The target is a dienelactone hydrolase-related enzyme from Alphaproteobacteria.

Target sequence: MSIPAKSKASLFLTAGSLADMVWTARATQSIRESLEPETKLTELGRAWGPLNLENYVHNLAQTDLELHIVLARRDKVVLPELSQRFMQGLKAVGARPGILELNCGHYSVGMPPYILLAGLSLKRFLSFR

Starting minibinder: MKKERLESFKKLAEEAEKIFKKNSNSPKSLARLFRIIYDFEIELARESGEPPYNFFQFFVVDD

Computed backbone of the complex, before any changes:
Amino acid sequence: MSIPAKSKASLFLTAGSLADMVWTARATQSIRESLEPETKLTELGRAWGPLNLENYVHNLAQTDLELHIVLARRDKVVLPELSQRFMQGLKAVGARPGILELNCGHYSVGMPPYILLAGLSLKRFLSFR
Amino acid sequence: MKKERLESFKKLAEEAEKIFKKNSNSPKSLARLFRIIYDFEIELARESGEPPYNFFQFFVVDD
């Protein structure tokens, strides 16, 4: 009988709150402007709450799940303040994610050299070592 | 934002809520939740005309 490996999750460029991301990113400004006549941020945050990873930090901290997170330090889509809030929520409940912070913007993560660094980090994470 | 797009976002949020209320601790439930969140972010990117905001939301389940 072999013990199965832990389940693993790798999260790239992740905000903990989608409504806050939409309200603060330039890339989503047109979406924000189309929503502002219909709702306020607090109402949207409540309506989209089931999609906010920061609401699941206890579920993510379970001992049979390993976490890997890749962030871009100069991200203008997922502002560093939002990703830091998510990371603090994880750490507060005892999660121990493997973290890679790349010194690049949001879109540069998909380009060399950053995509190679992220890919290597992900490969190491997914291997059993 | 078009009406059918807003309805798509609401349906994704409703699916996520159902998973959360059932059993959100199982790796399979978390994997489905991540997929729903990823689909939501793809829809947001499509609305803005930008590349995806969250390039990879990835969940490995080993059995």

All structures and binding outcomes described here are computational predictions, not measurements.

## Step 1: F20H/L44F/F56L

The starting design is the first template. Its F20 rests on target Y56, L44 lies against target V22 and I31, and F56 grazes target S10, L11 and F12. The three mutations together are predicted to diminish binding and are dropped. The binder shifts, with H20 still on Y56, F44 trading V22 for target W48, and L56 brushing target F12 and L13. Extra bulk at position 44 may drive the shift, although its effect is not isolated.

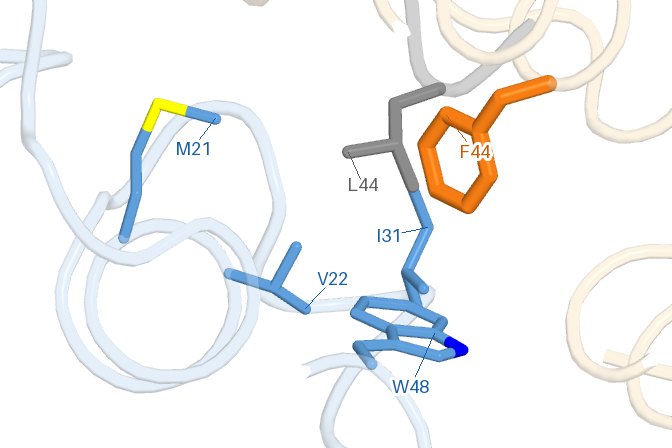
L44F, with the old side chain in gray, the new one in orange, and target M21, V22, I31 and W48 in blue. Each close-up shows one of several predicted models, with close polar atoms joined by dashes; some don't hold up in repeat predictions, and the text doesn't count them.

## Step 2: Q57E

Q57, on the binder's strand, lightly touches target S10 and L11. Predicted binding is essentially unchanged, and the template keeps glutamine. E57 settles against L11 but forms no salt bridge, so the added charge appears to have little to act on.

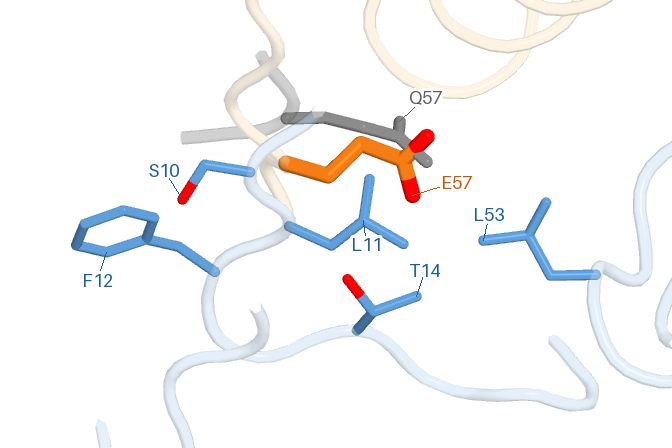
Q57E beside target S10, L11 and F12.

## Step 3: P52L

P52 sits in the binder loop after the second helix and has no stable contact with the target. Leucine is predicted to boost binding greatly, and this design becomes the template. L52 itself only grazes target Y107. Elsewhere, binder P27, F55 and F58 gain contacts with target Q62, M21 and L122, respectively, while binder E41 loosens from target L18. Because proline restricts the backbone, its removal may let the loop and the following strand settle more favorably.

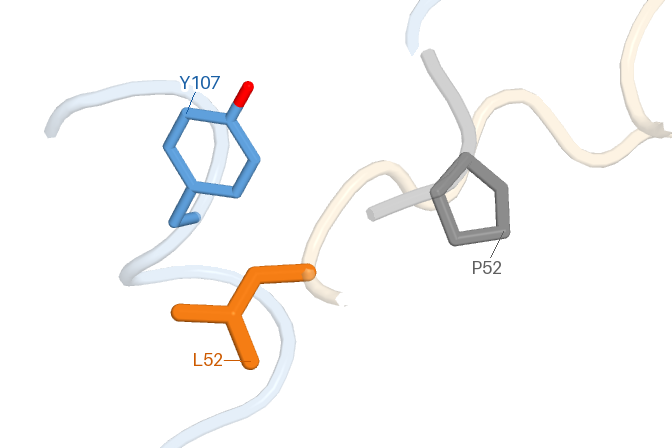
P52L near target Y107, with the old binder laid onto the new pose.

## Step 4: F20R/E41L/L44P

Binder F20 contacts target Y56, while on the second helix E41 brushes target L18 and L44 meets target V22 and I31. This combination is predicted to diminish binding severely and is discarded. The binder can no longer be placed reliably, so its new contacts are unknown. Proline within a helix is a plausible cause, since it cannot donate a backbone hydrogen bond, but the other mutations may contribute.

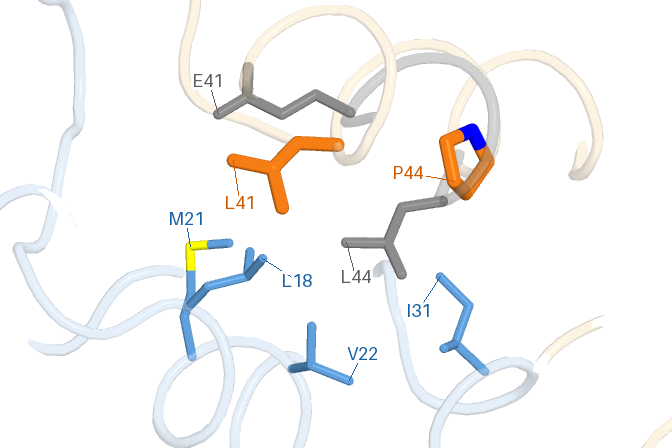
L44P and E41L with target L18, M21, V22 and I31.

## Step 5: P27T/E47D/V60P

Binder P27 lies against target S7, Q62 and D64, and E47 against target I31. On the strand, V60 shares a backbone hydrogen bond with target K8 and touches target L126. The mutations are predicted to diminish binding sharply, so the template stands.

D47 retains I31, but T27 only skims target T63, D64 and L65, and P60 hardly reaches S7. The bond to K8 disappears, and the backbone bond to target S10 passes from binder F58 to Q57. Proline probably disturbs the strand pairing, though looser packing at position 27 could also matter.

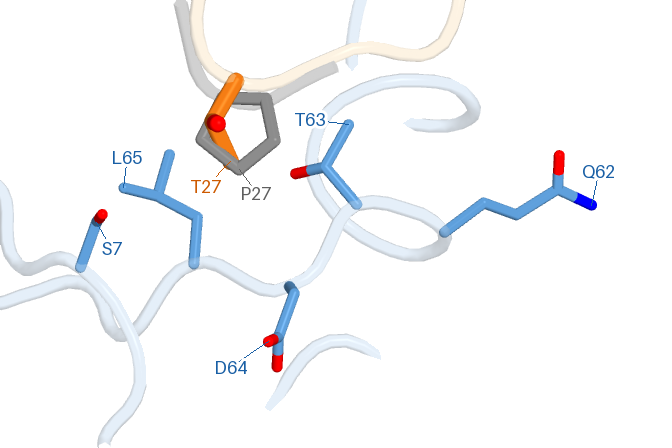
P27T among target S7, Q62, T63, D64 and L65.

## Step 6: L12I/F34H/Q57V

F34, on the binder's second helix, occupies a hydrophobic patch formed by target A9, L11, L53 and L60. Binder L12 grazes target L51, and Q57 rests on L11. Predicted binding falls steeply, and none of the mutations is kept. I12 moves closer to L51 and V57 skims the target strand, while H34 holds no lasting contact. The likeliest cost is the vacated patch, which suits a phenyl ring better than the smaller, more polar histidine, although the three mutations are not tested apart.

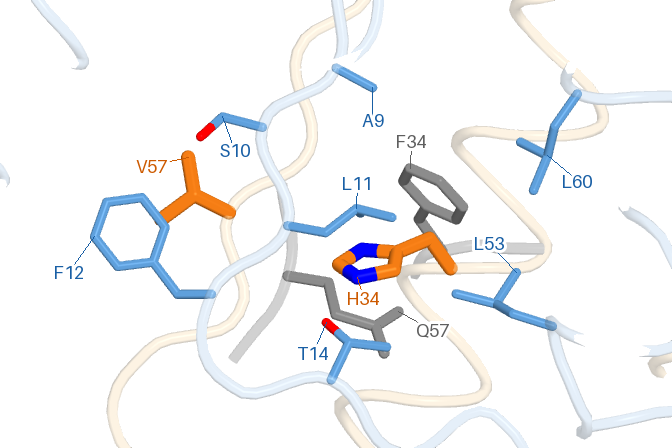
F34H and Q57V with target A9, S10, L11, F12, L53 and L60.

## Step 7: I37R

About one helical turn from F34, binder I37 sits against target L51 and L53. Arginine is predicted to diminish binding greatly and is not adopted. R37 keeps both contacts, reaches target L18, and hydrogen-bonds to target T14 and the backbone of A15 and L51. Farther away, binder P27 loses target S7 and Q62, and F59 loses target L65. The local contacts do not explain the decline; on this template, accommodating arginine may cost packing elsewhere.

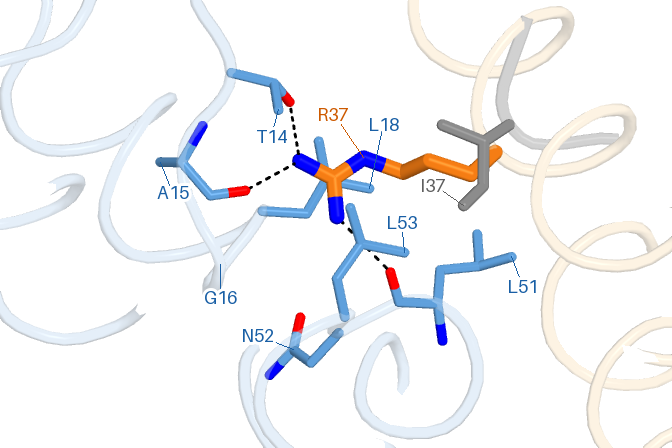
I37R among target T14, A15, L18, L51 and L53.

## Step 8: F9L/A13L/Y53L

On the binder's first helix, F9 touches target W48 and A13 touches target L51, whereas Y53 in the binder loop has no regular partner. This set is predicted to boost binding, and all three mutations join P52L in the template.

L9 leaves the interface, but L13 spans target W48, P50 and L51. Binder L53 meets target V77, and its backbone hydrogen-bonds to target H106. Binder N23 and N25 also gain hydrogen bonds to target N59 and Q62, respectively. Fuller hydrophobic coverage at position 13 and a better anchored loop are both plausible reasons, and their shares cannot be separated.

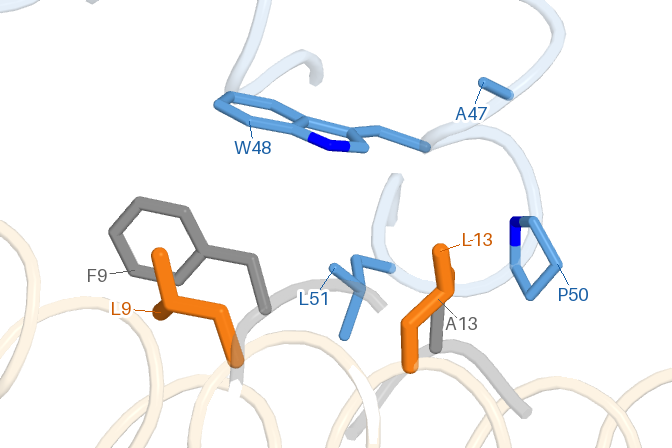
A13L and F9L beside target A47, W48, P50 and L51.

## Step 9: E17R

E17, on the binder's first helix, leans on target P50. Reversing its charge leaves predicted binding about level, and glutamate stays. R17 rests on the same proline, suggesting that this contact relies on the side chain's aliphatic portion more than on its charged tip.

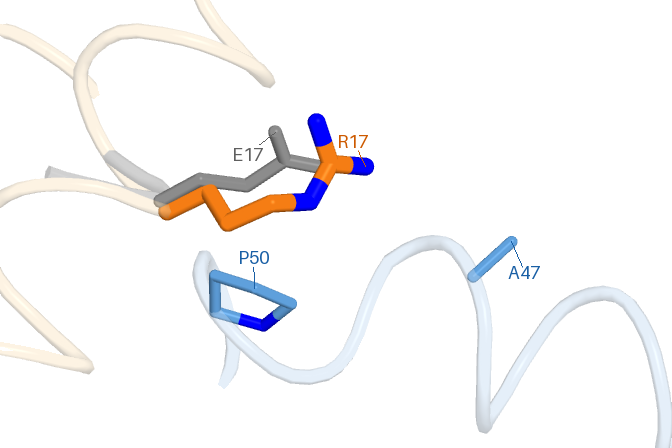
E17R near target A47 and P50.

## Step 10: L33I/I37R/F55K

Binder L33 contacts target L53 and Y56, I37 contacts target L51 and L53, and F55 brushes target L13 and H106. No appreciable change in binding is predicted, and the template is retained. I33 keeps only Y56, while K55 hydrogen-bonds to the backbone of target L13. R37 touches target L18 and bonds to the backbone of target A15, G16 and L51. The contrast with step 7 could reflect either the accompanying mutations or the newer template.

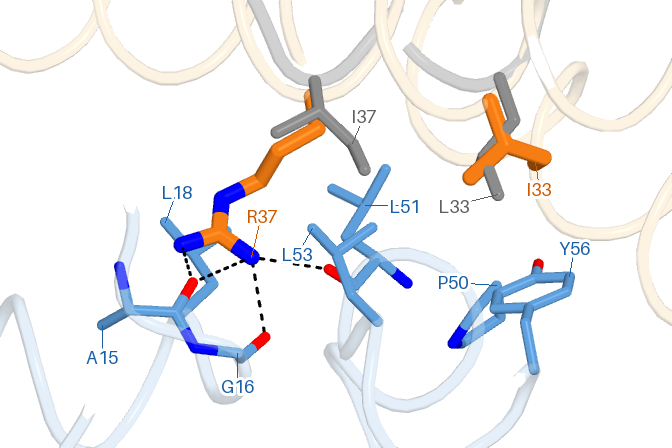
I37R and L33I with target A15, G16, L18, L51, L53 and Y56.

## Step 11: S48A

S48, late in the binder's second helix, touches target I31. Alanine is predicted to be neutral for binding and is not carried forward. It preserves the I31 contact, which suggests that the serine hydroxyl contributes little.

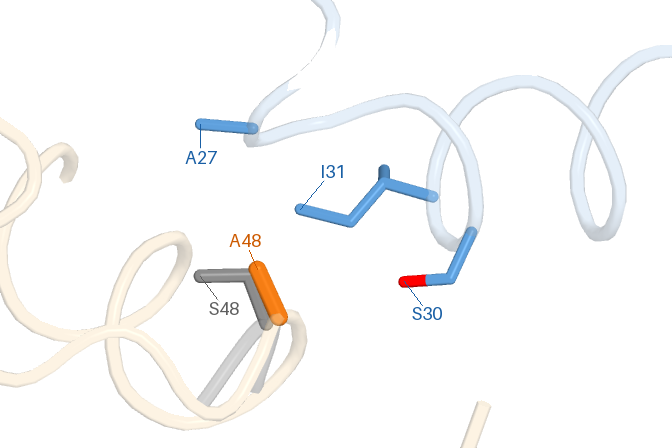
S48A beside target A27, S30 and I31.

## Step 12: I37R

Binder I37, still against target L51 and L53, is now mutated alone on the step 8 template. Predicted binding holds steady, and isoleucine remains. R37 again touches target L18 and hydrogen-bonds to the backbone of target A15, G16 and L51, perhaps offsetting the packing it gives up. Its tolerance therefore does not require L33I or F55K. The mutations of step 8 seem to make the difference, showing how one substitution can fare differently in closely related designs.

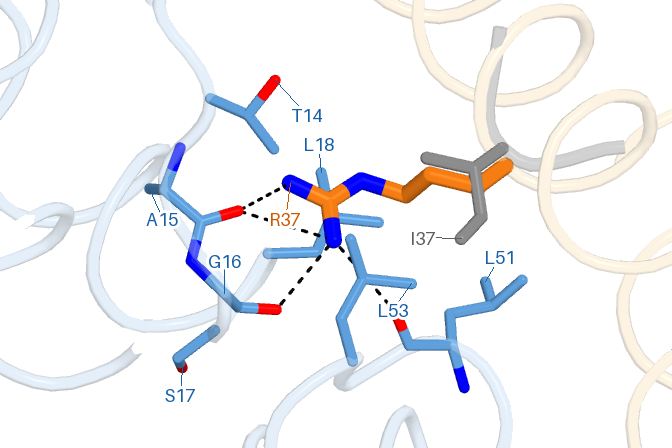
I37R surrounded by target A15, G16, L18, L51 and L53.

## Step 13: L44Y

In the current template, binder L44 rests on target I31. Tyrosine is predicted to diminish binding, so leucine is kept. Y44 reaches target W48 as well as I31, but binder S48 loses I31 and E50 loses target A27. As with phenylalanine in step 1, an aromatic ring may win its extra contact at the expense of the surrounding fit.

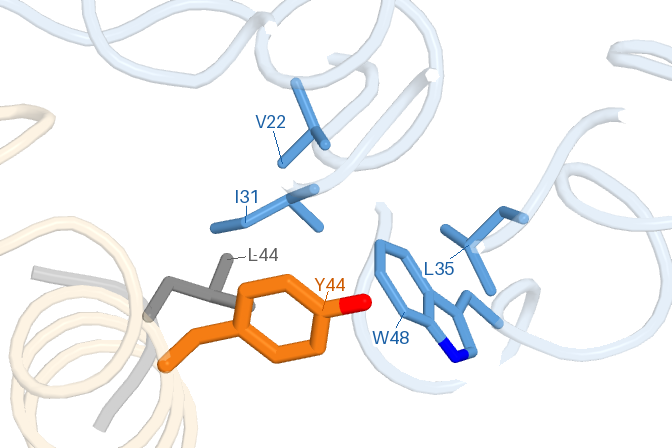
L44Y among target V22, I31, L35 and W48.

## Step 14: L6R

L6, early in the binder's first helix, makes no persistent target contact in this template. The mutation has little effect on predicted binding and is set aside. R6 forms a salt bridge with target E38, while binder L53 loses target V77. A peripheral ion pair may yield little because water competes for both charges.

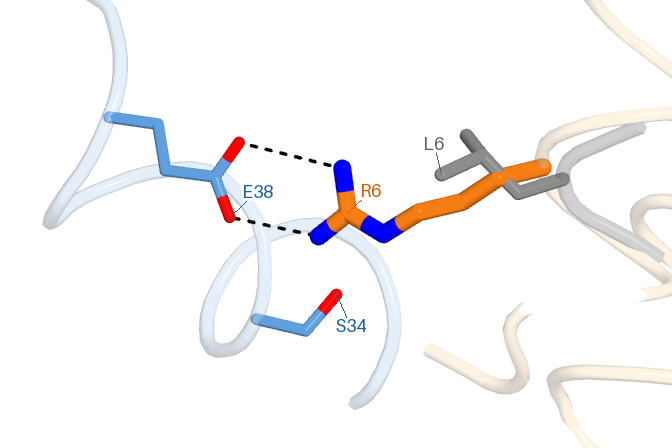
L6R near target S34 and E38.

## Step 15: L33W/F34Y/F55R

Binder L33 lies on target L53 and Y56, and F34 nestles among target A9, L11, L53, L60, L65 and L67. Binder F55 skims target L13 and H106. Together the mutations are predicted to diminish binding markedly, and the template is unchanged.

All three new side chains form hydrogen bonds: W33 to the backbone of target P50, Y34 to target T14, and R55 to the backbone of target L13. Yet Y34 retains only L11 and L53 of the target patch, and binder N23 and N25 lose their bonds to target N59 and Q62. The tyrosine hydroxyl, the bulk of tryptophan, or both may draw the helix out of its snug hydrophobic fit.

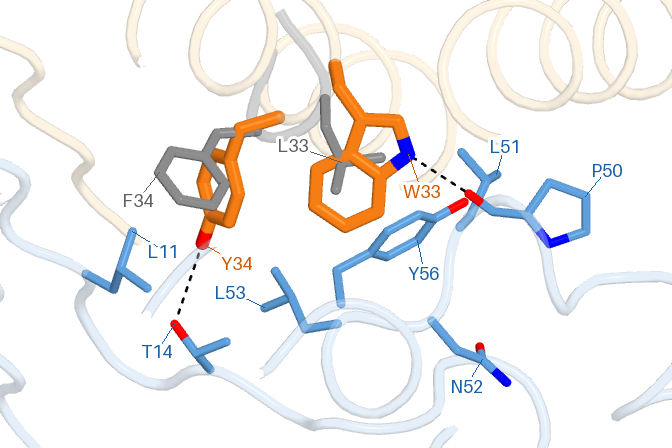
F34Y and L33W with target L11, T14, P50, L53 and Y56.

## Step 16: E17V/F58W/V60E

Binder E17 touches target P50. On the strand, F58 and V60 pair with the backbone of target S10 and K8 and contact target L122 and L126, respectively. The variant is predicted to bind about as well as the template, which it does not replace. V17 keeps P50, W58 moves onto target K8, A9 and L65, and E60 merely brushes target S7 and K8. The tryptophan's new packing may compensate for the lost strand contacts.

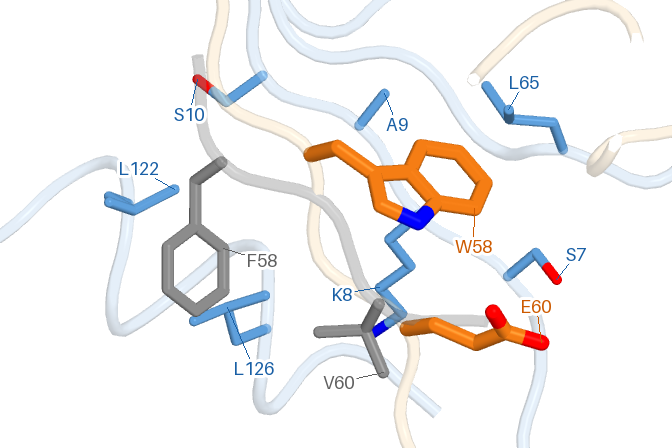
F58W and V60E with target K8, A9, S10, L65, L122 and L126.

## Step 17: F59K

F59, on the binder's strand, rests against target A9. Lysine makes no clear difference to predicted binding and is not retained. K59 pairs its backbone with that of target K8 and hydrogen-bonds to the backbone of target L126, while binder N54 gains target L13 and T14. The strand and loop appear able to exchange one set of contacts for a comparable one.

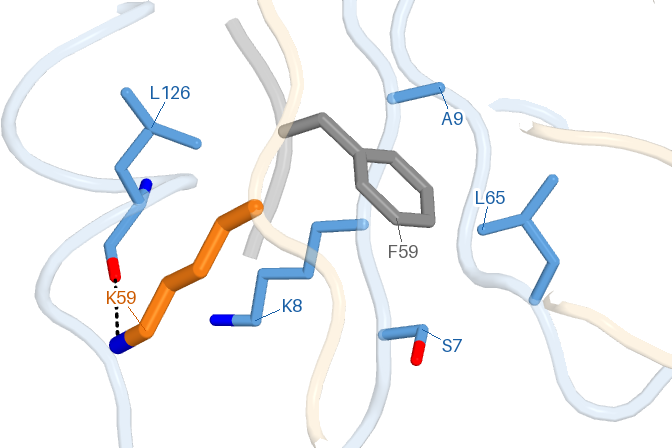
F59K beside target K8, A9 and L126.

## Step 18: F20L/E47W/D63N

Binder F20 covers target P50 and Y56, E47 touches target I31, and the terminal D63 has no settled contact. Predicted binding is much the same, so the template stays. L20 keeps both partners, W47 adds target L35, and N63 grazes target A5. Position 20 apparently can hold its contacts without an aromatic ring, though opposing effects could be hidden within the set.

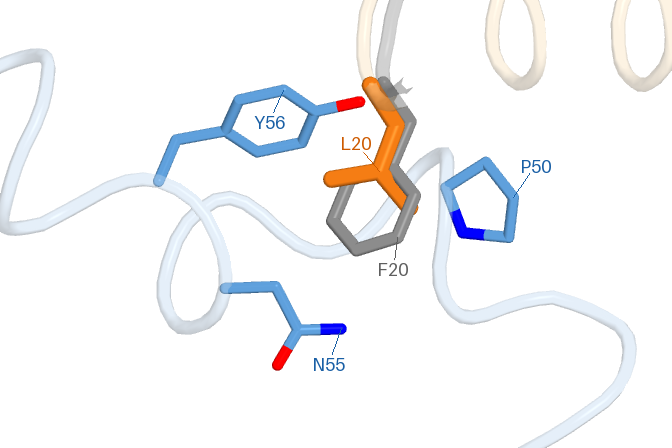
F20L against target P50, N55 and Y56.

## Step 19: Q57I

Binder Q57 now makes only glancing contact with target S10. Isoleucine is predicted to neither boost nor diminish binding appreciably and is left out. I57 forms a backbone hydrogen bond with target F12, while the one between binder F58 and target S10 is lost. Beta-branched residues generally suit strands, but here the pairing seems to move without improving.

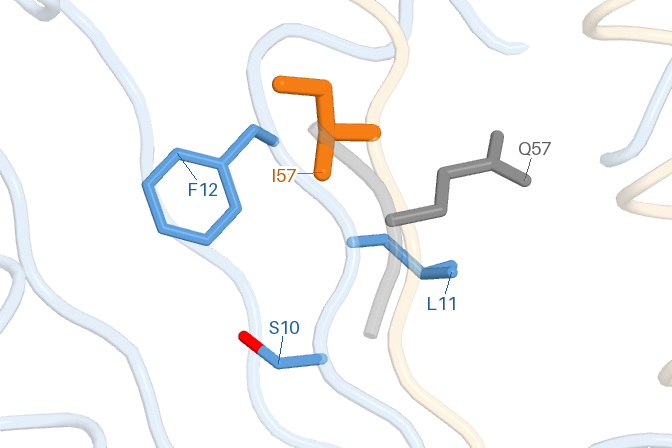
Q57I alongside target S10, L11 and F12.

## The final design and the target's preferences

The best design is the template from step 8, F9L/A13L/P52L/Y53L. It has a confidently modelled interface and is predicted to bind far better than the starting minibinder.

Final sequence: MKKERLESLKKLLEEAEKIFKKNSNSPKSLARLFRIIYDFEIELARESGEPLLNFFQFFVVDD

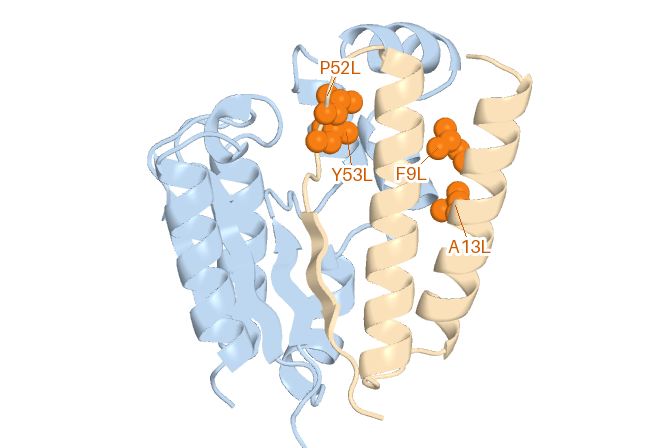
The final complex, with the target in pale blue, the binder in pale orange, and side chains that differ from the start as orange spheres.

The predictions favor a hydrophobic helical face centered on binder F34, whose nonpolar ring fills the patch of target A9, L11, L53, L60, L65 and L67. Binder L30, L33, I37 and F40 extend this face toward target Y56, L51, W48 and L18. On the first helix, leucine at position 13 and phenylalanine or leucine at 20 cover target W48, P50, L51 and Y56. At the polar rim, binder N23 and N25 supply amide hydrogen bonds to target N59 and Q62.

Beyond the helices, the clearest predicted gain from a single mutation comes from leucine in place of proline at binder position 52, and leucine at 53 belongs to the other favorable change. The binder strand pairs with target S10 and K8 through the backbone of F58 and V60, and accepts varied side chains at positions 57 to 60. Binder positions 6, 17 and 48 also tolerate the substitutions tried.

The predictions disfavor aromatic residues at binder position 44, where leucine fares best, and accept arginine at 37 only on the later template, without benefit. On the less direct evidence of combined mutations, they also argue against polar rings at 34, tryptophan at 33, and proline at 44 or 60. Overall, they favor preserving hydrophobic fit and regular backbone structure over adding side-chain hydrogen bonds or salt bridges.